# Side-chain swaps in a minibinder against a Xanthomonadaceae methyltransferase-domain protein

The starting design is a 66-residue minibinder that sits against a loop-rich patch of a Xanthomonadaceae methyltransferase type 11 domain-containing protein. All structures and outcomes here are computed, and no binding has been measured.

Target: MPAFAFTRQPDALAWFGSGHGGSILASEHARVSQALTSRSPQPWLWVSPLGGDPAHGATPATRGVHLLATATSHRLTGHVRCGLPLPLPTEAVGAIVLQHVLDAGDPQPLLQECARVLEPGGRLWLFVLNPWSPYRLRWRGAGLVPRGLGQWHLQLAAAGLVASQHVLHYGPVWRGVPDAPGHGPAPFRAARLLEAEKRVAGLIPPAPVARAWRAAPAA

Starting binder: SMSREETIKELKRVLREKYGINASSVEDDDFPLPTEELVKILRELIKSKDPIAALLALFFARRRER

Structure prediction before any mutation:
């Protein structure tokens, strides 16, 4: 028998490299690109799943750092190989995109570092799986831990970020569609986008302009 | 000439003191460049004021010196 060397516990975020996971990432890419460039000339930080390939040469022209994460935020690769703390200065970036990198493991270590490196008034885009989507059957057994909006609002607040009331939905309900944000009823799409801002004391707070899913703290 | 260990120690010190970059999570083996190139980058860090450019110059995963 040849040596039986297999990894029985693949990293949970590696699921985003599958066809089903890749469909979610593809549906989000246009918004990711918009978010990363939205605070030019400030540099950006983009953290996406190691093993996923969400972009085909669509790196924004502005300066930024793209890191690739596993389910534990202790190991990051990409532009830099590092762990936490991130080798980035405090308040050095204007925009952060966390793309499905908190769908496993403890969100707080990376969120706290993101809050540190984000400039006052900077913005963070959090893409997460929707636990109420039928698409959850396709990630069953991958080790992913989708969370509800109430949990995310608590996690963001604990890191000192103010979440927008506006929640956007991405990805398919059941079948992926290339080059589209997804189809089917929005509340059942596979992924959600939550936006947050690092509040600067004494500045005008963000205006509440859209109704978003805002769960009360559940318990 | 400085040893690799001394060069990395000085790089981490300059990153921390001048740029506010805590590189403690970057292991010595994660510096992908030869010592001579790290010394060049160390000298550029003394002159530069752009921490993102400094970080990318030091750890630029897509840049190849061939």
């Amino acid at each position: 028998m040849p040596a039986f060397a297999f990894t029985r516990q693949p990293d949970a975020l590696a699921w985003f490299g599958s066809g089903h996971g890749g469909s979610i990432l593809a549906s989000e890419h246009a918004r990711v690109s918009q978010a990363l460039t939205s605070r030019s000339p400030q540099p950006w930080l983009w953290v996406s799943p190691l093993g996923g390939d969400p972009a085909h040469g669509a790196t924004p022209a502005t300066r930024g750092v793209h890191l690739l994460a596993t389910a534990t935020s202790h190991r990051l690769t990409g532009h830099v190989r590092c762990g936490l703390p991130l080798p980035l200065p405090t308040e050095a970036v204007g925009a952060i995109v966390l793309q499905h990198v908190l769908d496993a493991g403890d969100p707080q270590p990376l969120l706290q570092e993101c809050a540190r490196v984000l400039e006052p008034g900077g913005r963070l885009w959090l893409f997460v799986l929707n636990p109420w989507s039928p698409y959850r059957l396709r990630w069953r057994g991958a080790g992913l831990v989708p969370r509800g909006l109430g949990q995310w609002h608590l996690q963001l607040a604990a890191a000192g970020l103010v979440a927008s009331q506006h929640v956007l939905h991405y990805g398919p309900v059941w079948r992926g569609v290339p080059d589209a944000p997804g189809h089917g009823p929005a509340p059942f799409r596979a992924a959600r986008l939550l936006e947050a801002e690092k509040r600067v004391a004494g500045l005008i707070p963000p205006a509440p302009v859209a109704r978003a899913w805002r769960a009360a703290p559940a318990a | 000439s400085m040893s690799r260990e001394e060069t990395i120690k000085e790089l981490k010190r300059v990153l921390r003191e001048k740029y506010g970059i805590n590189a403690s999570s970057v292991e010595d083996d994660d510096f992908p460049l030869p010592t001579e190139e790290l010394v060049k980058i160390l000298r550029e860090l003394i002159k530069s004021k752009d921490p993102i450019a400094a970080l990318l110059a030091l750890f630029f995963a897509r840049r190849r010196e061939r």

A binder loop follows the target's R81–P89 stretch. In it, I21, N22 and V26 lie against target prolines, S25 hydrogen-bonds to the backbone of target G83 and P85, and D30 forms a salt bridge with target R81.

Binder D50 pairs with target R63. In helix 3, P51 meets target P89, I52 meets target P43 and V65, and L55, L56 and F59 rest on target L88, H79 and V80, respectively. The starting design is the first running best.

## Trial 1: I21L/L56A

With I21L/L56A, predicted binding weakens sharply. Loop residue I21 lies against target P87 and P89, and L56 in helix 3 covers target H79. One swap reshapes a hydrophobic side chain and the other shortens one. The variant has no reliable pose, and either could be responsible.

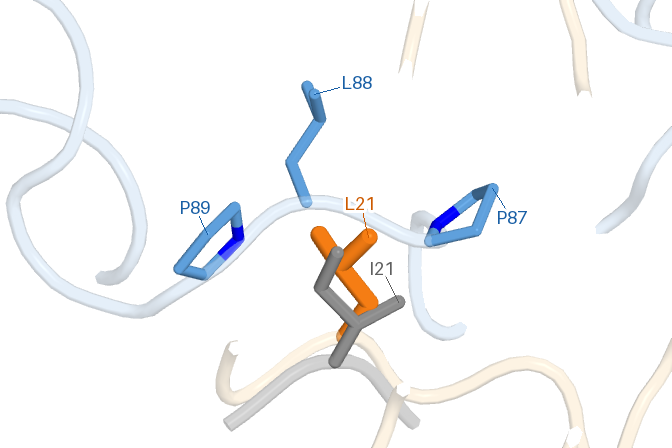
I21L overlaid on the earlier pose near target P87, L88 and P89, with the old side chain gray, the new one orange and target residues blue. In every panel, a dashed line is a polar contact in that particular model; only those that persist from model to model count as bonds in the text.

## Trial 2: F59D

Set against the running best, F59D is predicted to bind less well. The F59 ring in helix 3 rests on target V80, while the aspartate variant cannot be placed confidently. A small, charged group is probably a poor partner for that nonpolar surface.

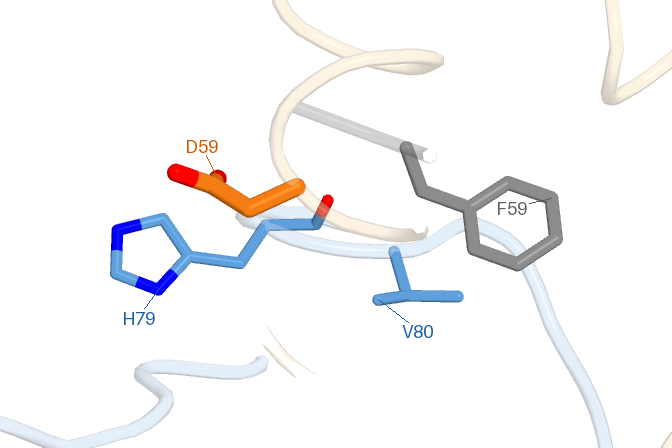
F59D overlaid on the earlier pose beside target H79 and V80.

## Trial 3: V26I

Variant V26I shows a gain in computed affinity. This loop position keeps its contact with target P87 and now reaches target C82, suggesting that the extra carbon fills a hydrophobic gap. Nearby, binder S25 takes over from N22 in packing against target P85. V26I joins the running best.

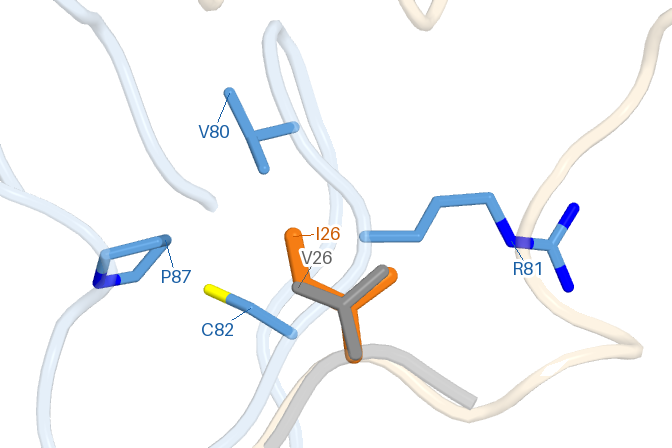
V26I among target V80, R81, C82 and P87.

## Trial 4: N22D

Modelled binding after N22D is much weaker. Loop residue N22 only grazes target P85, L86 and P87, yet the variant has no dependable pose. Aspartate has nearly the same shape, so its charge may be unwelcome beside this nonpolar stretch.

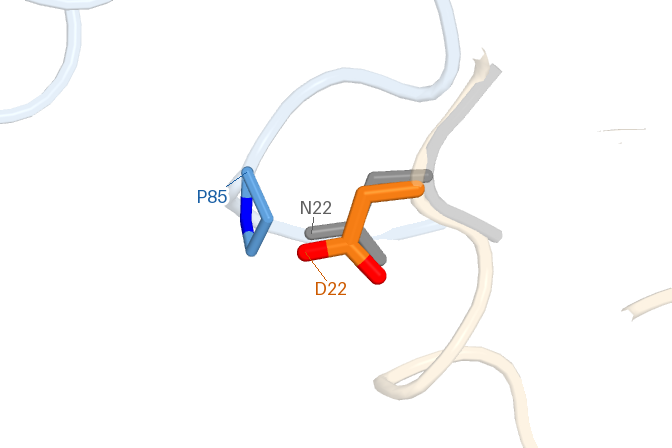
N22D overlaid on the earlier pose next to target P85.

## Trial 5: F59Y

The binder with F59Y is expected to bind far less avidly than the running best. In helix 3, phenylalanine contacts target V80 and R81, whereas tyrosine contacts target H79 and V80. The added hydroxyl may displace the ring. As with aspartate, greater polarity here is disfavored.

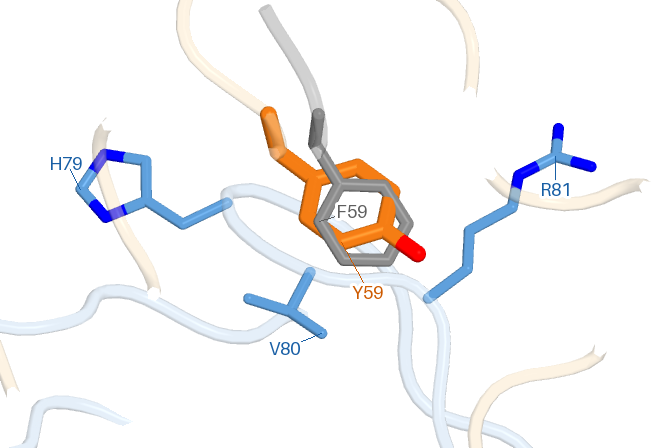
F59Y beside target H79, V80 and R81.

## Trial 6: Y19R/I26K/D30S/L56M

With Y19R/I26K/D30S/L56M, predicted binding falls steeply, and no clear pose emerges. In the loop, lysine puts a charge where I26 meets target C82 and P87, and serine cannot keep D30's salt bridge to target R81. Y19 in helix 1, which brushes target P89, and L56, on target H79, also change, so the cause is unresolved.

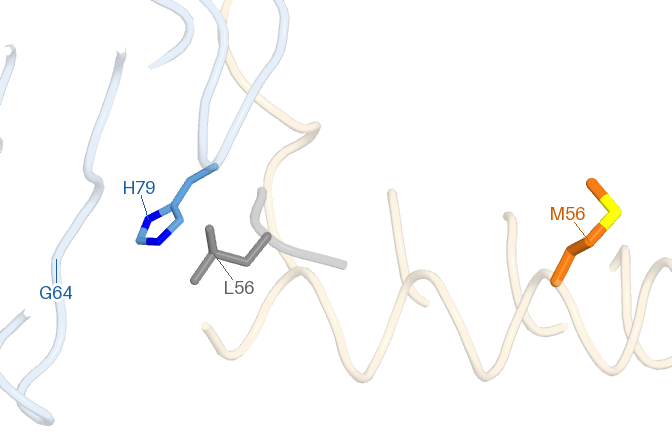
L56M overlaid on the earlier pose near target G64 and H79.

## Trial 7: S24W/S25M/I52N/F59Q

S24W/S25M/I52N/F59Q is predicted to fare far worse than the running best, and its placement is uncertain. Two loop serines become bulky where the binder hugs target G83–P85. In helix 3, polar amides replace I52, on target P43 and V65, and F59, on target V80 and R81. Crowding and lost hydrophobic packing are both plausible.

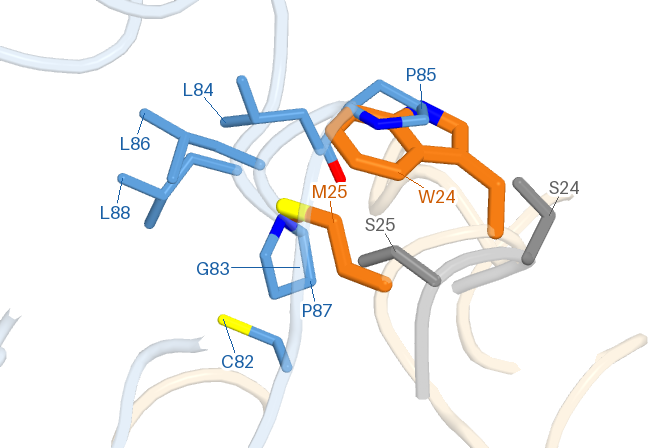
S25M and S24W overlaid on the earlier pose along target C82–L88.

## Trial 8: S24L/D30E/I52L/L55R

Variant S24L/D30E/I52L/L55R shows a large loss in computed affinity, with no trustworthy pose. Arginine brings charge to L55's helix 3 site on target V80 and P87. The other swaps enlarge S24 near target P85, lengthen the acid facing target R81 and reshape I52 against target P43 and V65. Their effects cannot be separated.

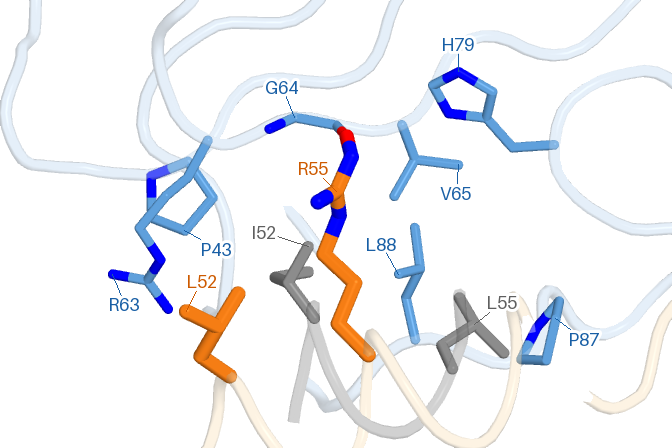
L55R and I52L near target P43, V65, P87 and L88.

## Trial 9: F31Y/L56R

Modelled binding after F31Y/L56R is much stronger. Loop position 31 makes no lasting target contact with either ring. In helix 3, position 56 gives up target H79 and only skims target R63.

Elsewhere, I26 gains target V80, L55 moves from target V80 to L88, and F60 replaces I52 on target V65. This repacking may explain the gain, but neither swap can be credited alone. Both are carried forward.

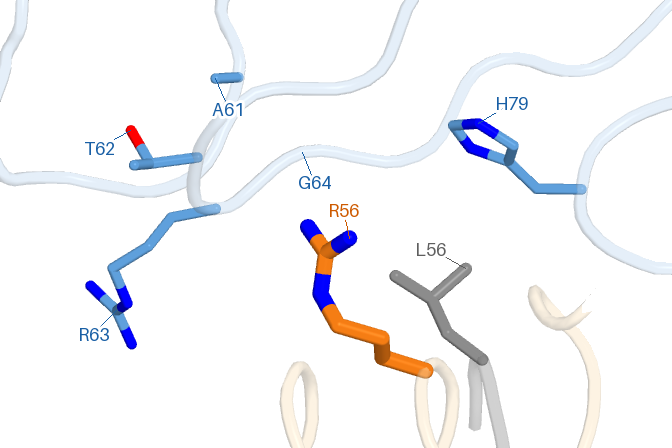
L56R near target R63, G64 and H79.

## Trial 10: D30S/D50A/R56A/F60A

The binder with D30S/D50A/R56A/F60A is expected to bind far less avidly, and no convincing pose remains. The swaps remove the loop acids D30 and D50, now paired with target R75 and R63. They also trim R56 and strip the F60 ring from target V65 and H79. Lost charge pairing and lost packing could both contribute.

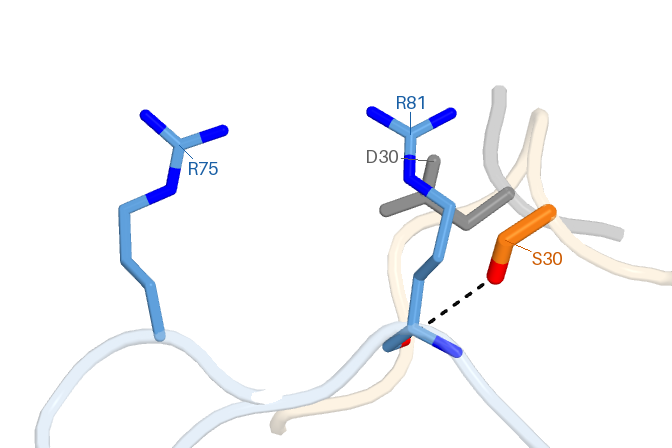
D30S with target R75 and R81.

## Trial 11: Y19H

With Y19H, predicted binding weakens greatly. Either ring only brushes target P89 from helix 1, but the pose shifts. L55 leaves target L88 and F60 leaves target V65, while I52 and R56 reach target G64. The local contact does not explain the drop.

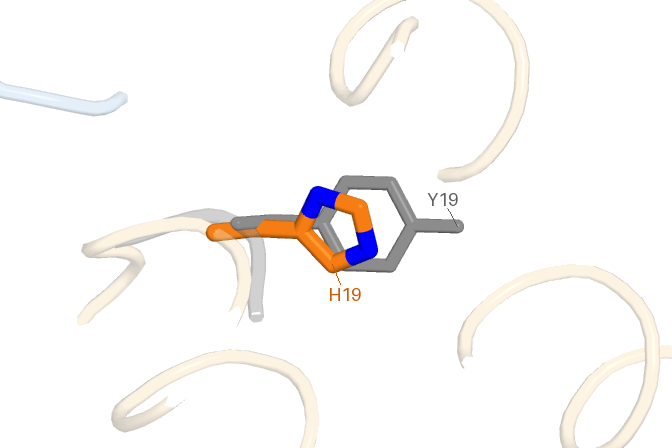
Y19H, with no target residue close enough to be drawn.

## Trial 12: L55P

Against the running best, L55P is predicted to be far worse. Leucine rests on target L88, whereas proline hardly reaches target P89. I26 also loses target V80, and P51 loses target P89. Proline lacks a backbone NH and may distort helix 3, besides offering less hydrophobic bulk.

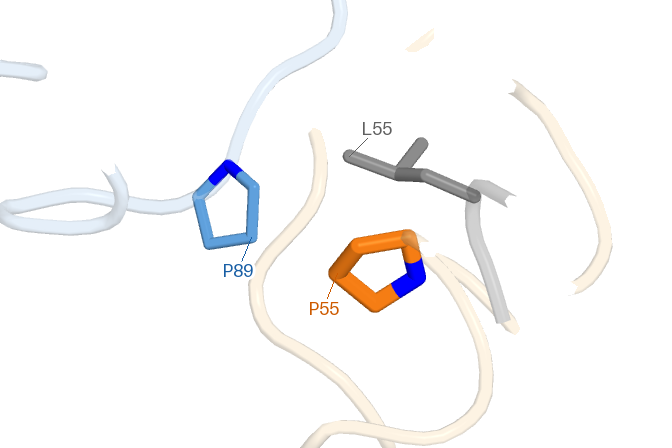
L55P near target P89, with the old binder overlaid on the new pose.

## Trial 13: D50E/R56F

Variant D50E/R56F shows a steep loss in computed affinity and cannot be positioned reliably. Glutamate lengthens the loop acid paired with target R63, which may upset the salt bridge. Phenylalanine puts a rigid ring in helix 3 where flexible R56 skims that same target residue. Either could be costly.

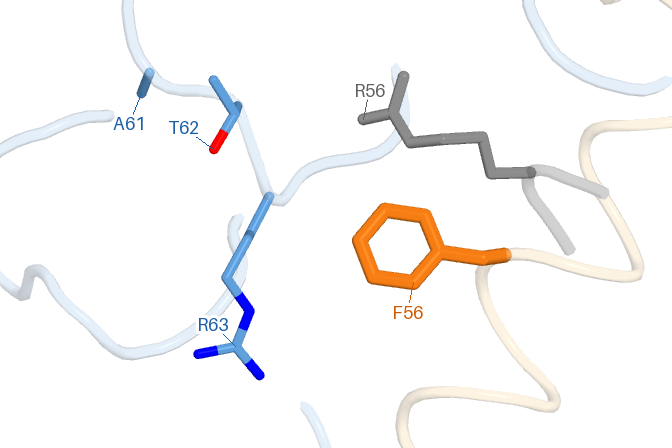
R56F beside target A61, T62 and R63.

## Trial 14: N22D

Modelled binding after N22D, now on the background carrying F31Y/L56R, is much weaker. The aspartate settles against target P85, where asparagine only grazes the target loop, and L55 loses target L88. The result on both backgrounds suggests that negative charge suits this spot poorly.

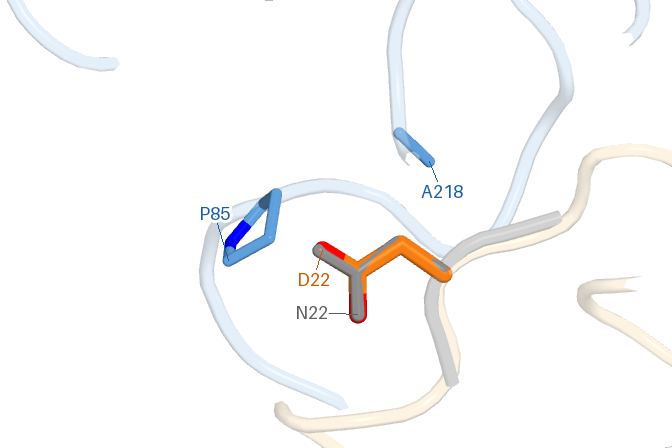
N22D with target P85 and A218.

## Trial 15: L55I

The binder with L55I is expected to bind far less avidly than the running best. Leucine's contact with target L88 gives way to glancing ones with target V65, V80 and P87. D30 loses its bridge to target R75, and F60 leaves target V65. Isoleucine branches nearer the backbone and seems to seat helix 3 poorly on this background.

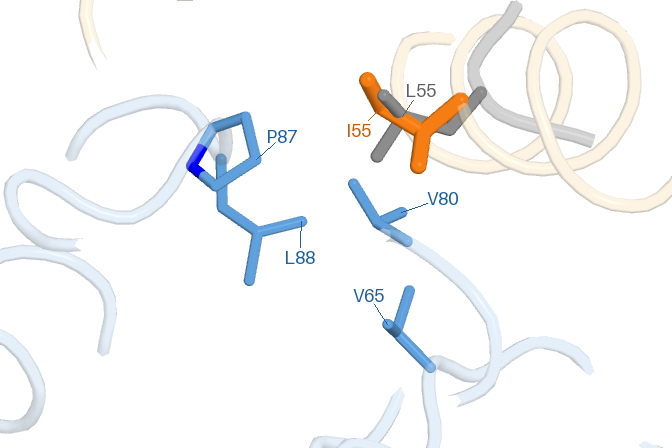
L55I among target V65, V80, P87 and L88.

## Trial 16: S24A/S25G

With S24A/S25G, predicted binding drops sharply, leaving no well-defined pose. S24 is marginal to target P85, but S25 hydrogen-bonds to the backbone of target G83 and P85. Glycine removes its hydroxyl and may loosen the loop, though the paired swaps leave that unproven.

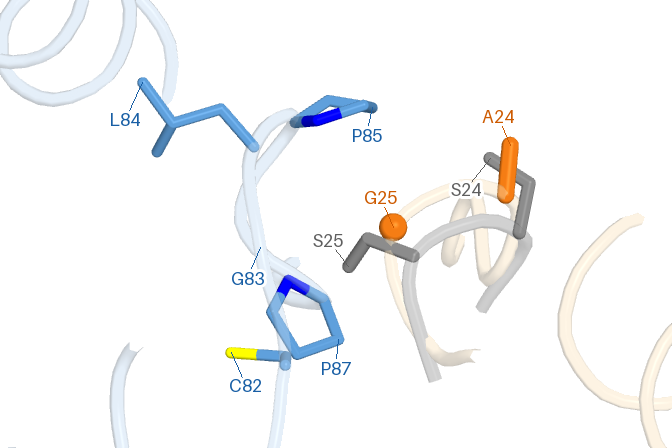
S25G and S24A overlaid on the earlier pose by target G83, L84 and P85.

## Trial 17: Y19H/I41V/S48E/L55I

Y19H/I41V/S48E/L55I is predicted to bind better than the running best. H19 still only brushes target P89, and neither position 41 in helix 2 nor loop position 48 holds a target contact before or after. I55 trades target L88 for packing on target V80 and P87.

I21 picks up target L88, and I52 moves from target R63 to G64 and V65, while I26 loses target V80 and F60 loses target V65. Y19H and L55I each lower predicted binding alone, so their effects evidently depend on context. All four swaps are kept.

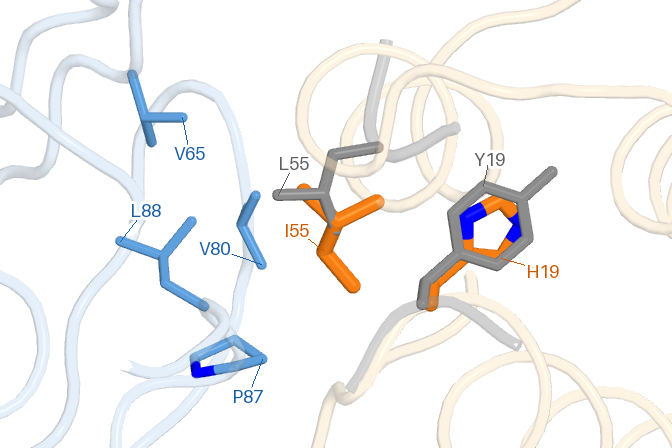
L55I and Y19H, with target V65, V80, P87 and L88.

## Trial 18: I26A

Variant I26A shows a large loss in computed affinity. Alanine holds neither of isoleucine's contacts with target C82 and P87. S25 also loses its backbone-to-backbone hydrogen bond with target G83, I21 leaves target L88, and F59 leaves target R81. Hydrophobic bulk here appears to anchor the loop.

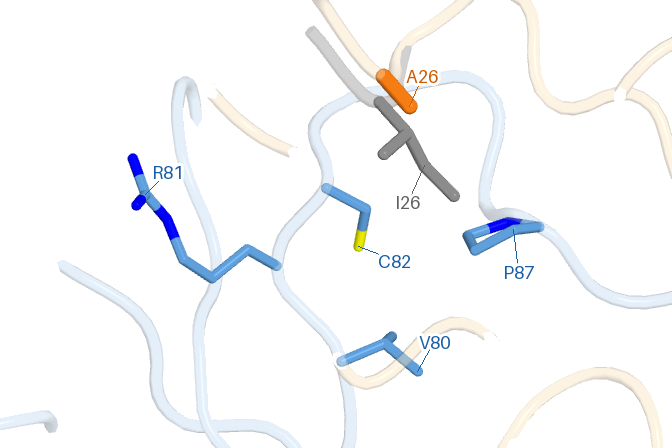
I26A among target V80, R81, C82 and P87.

## What the target wants from a binder

The best design overall comes from trial 17 and carries Y19H/V26I/F31Y/I41V/S48E/L55I/L56R. It has a confidently modelled interface and is predicted to bind far better than the start.

Final binder: SMSREETIKELKRVLREKHGINASSIEDDDYPLPTEELVKVLRELIKEKDPIAAIRALFFARRRER

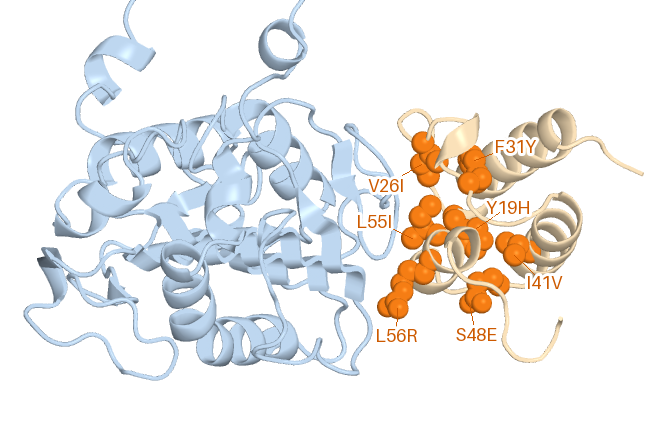
The final complex, with the target pale blue, the binder pale orange and side chains that differ from the start as orange spheres.

The predictions favor hydrophobic side chains along the target's V80–P89 stretch. The clearest cases are binder position 26, where isoleucine outdoes valine and alanine against target C82 and P87, and position 59, where phenylalanine outdoes tyrosine and aspartate on target V80. Position 55 favors leucine or isoleucine, depending on the surrounding swaps. I21 and P51 cover target P89, I52 covers target P43 and V65, and F60 rests on target H79.

The favored design also keeps S25 bonded to the backbone of target G83 and P85, D30 paired with target R75 and R81, and D50 paired with target R63. R56 hydrogen-bonds to the backbone of target G64. These polar residues are only ever changed alongside others, so their individual worth is less certain.

The predictions argue against aspartate at binder position 22, alanine at 26, proline at 55 and added polarity at 59. They also show that a swap disfavored alone can belong to a favored combination.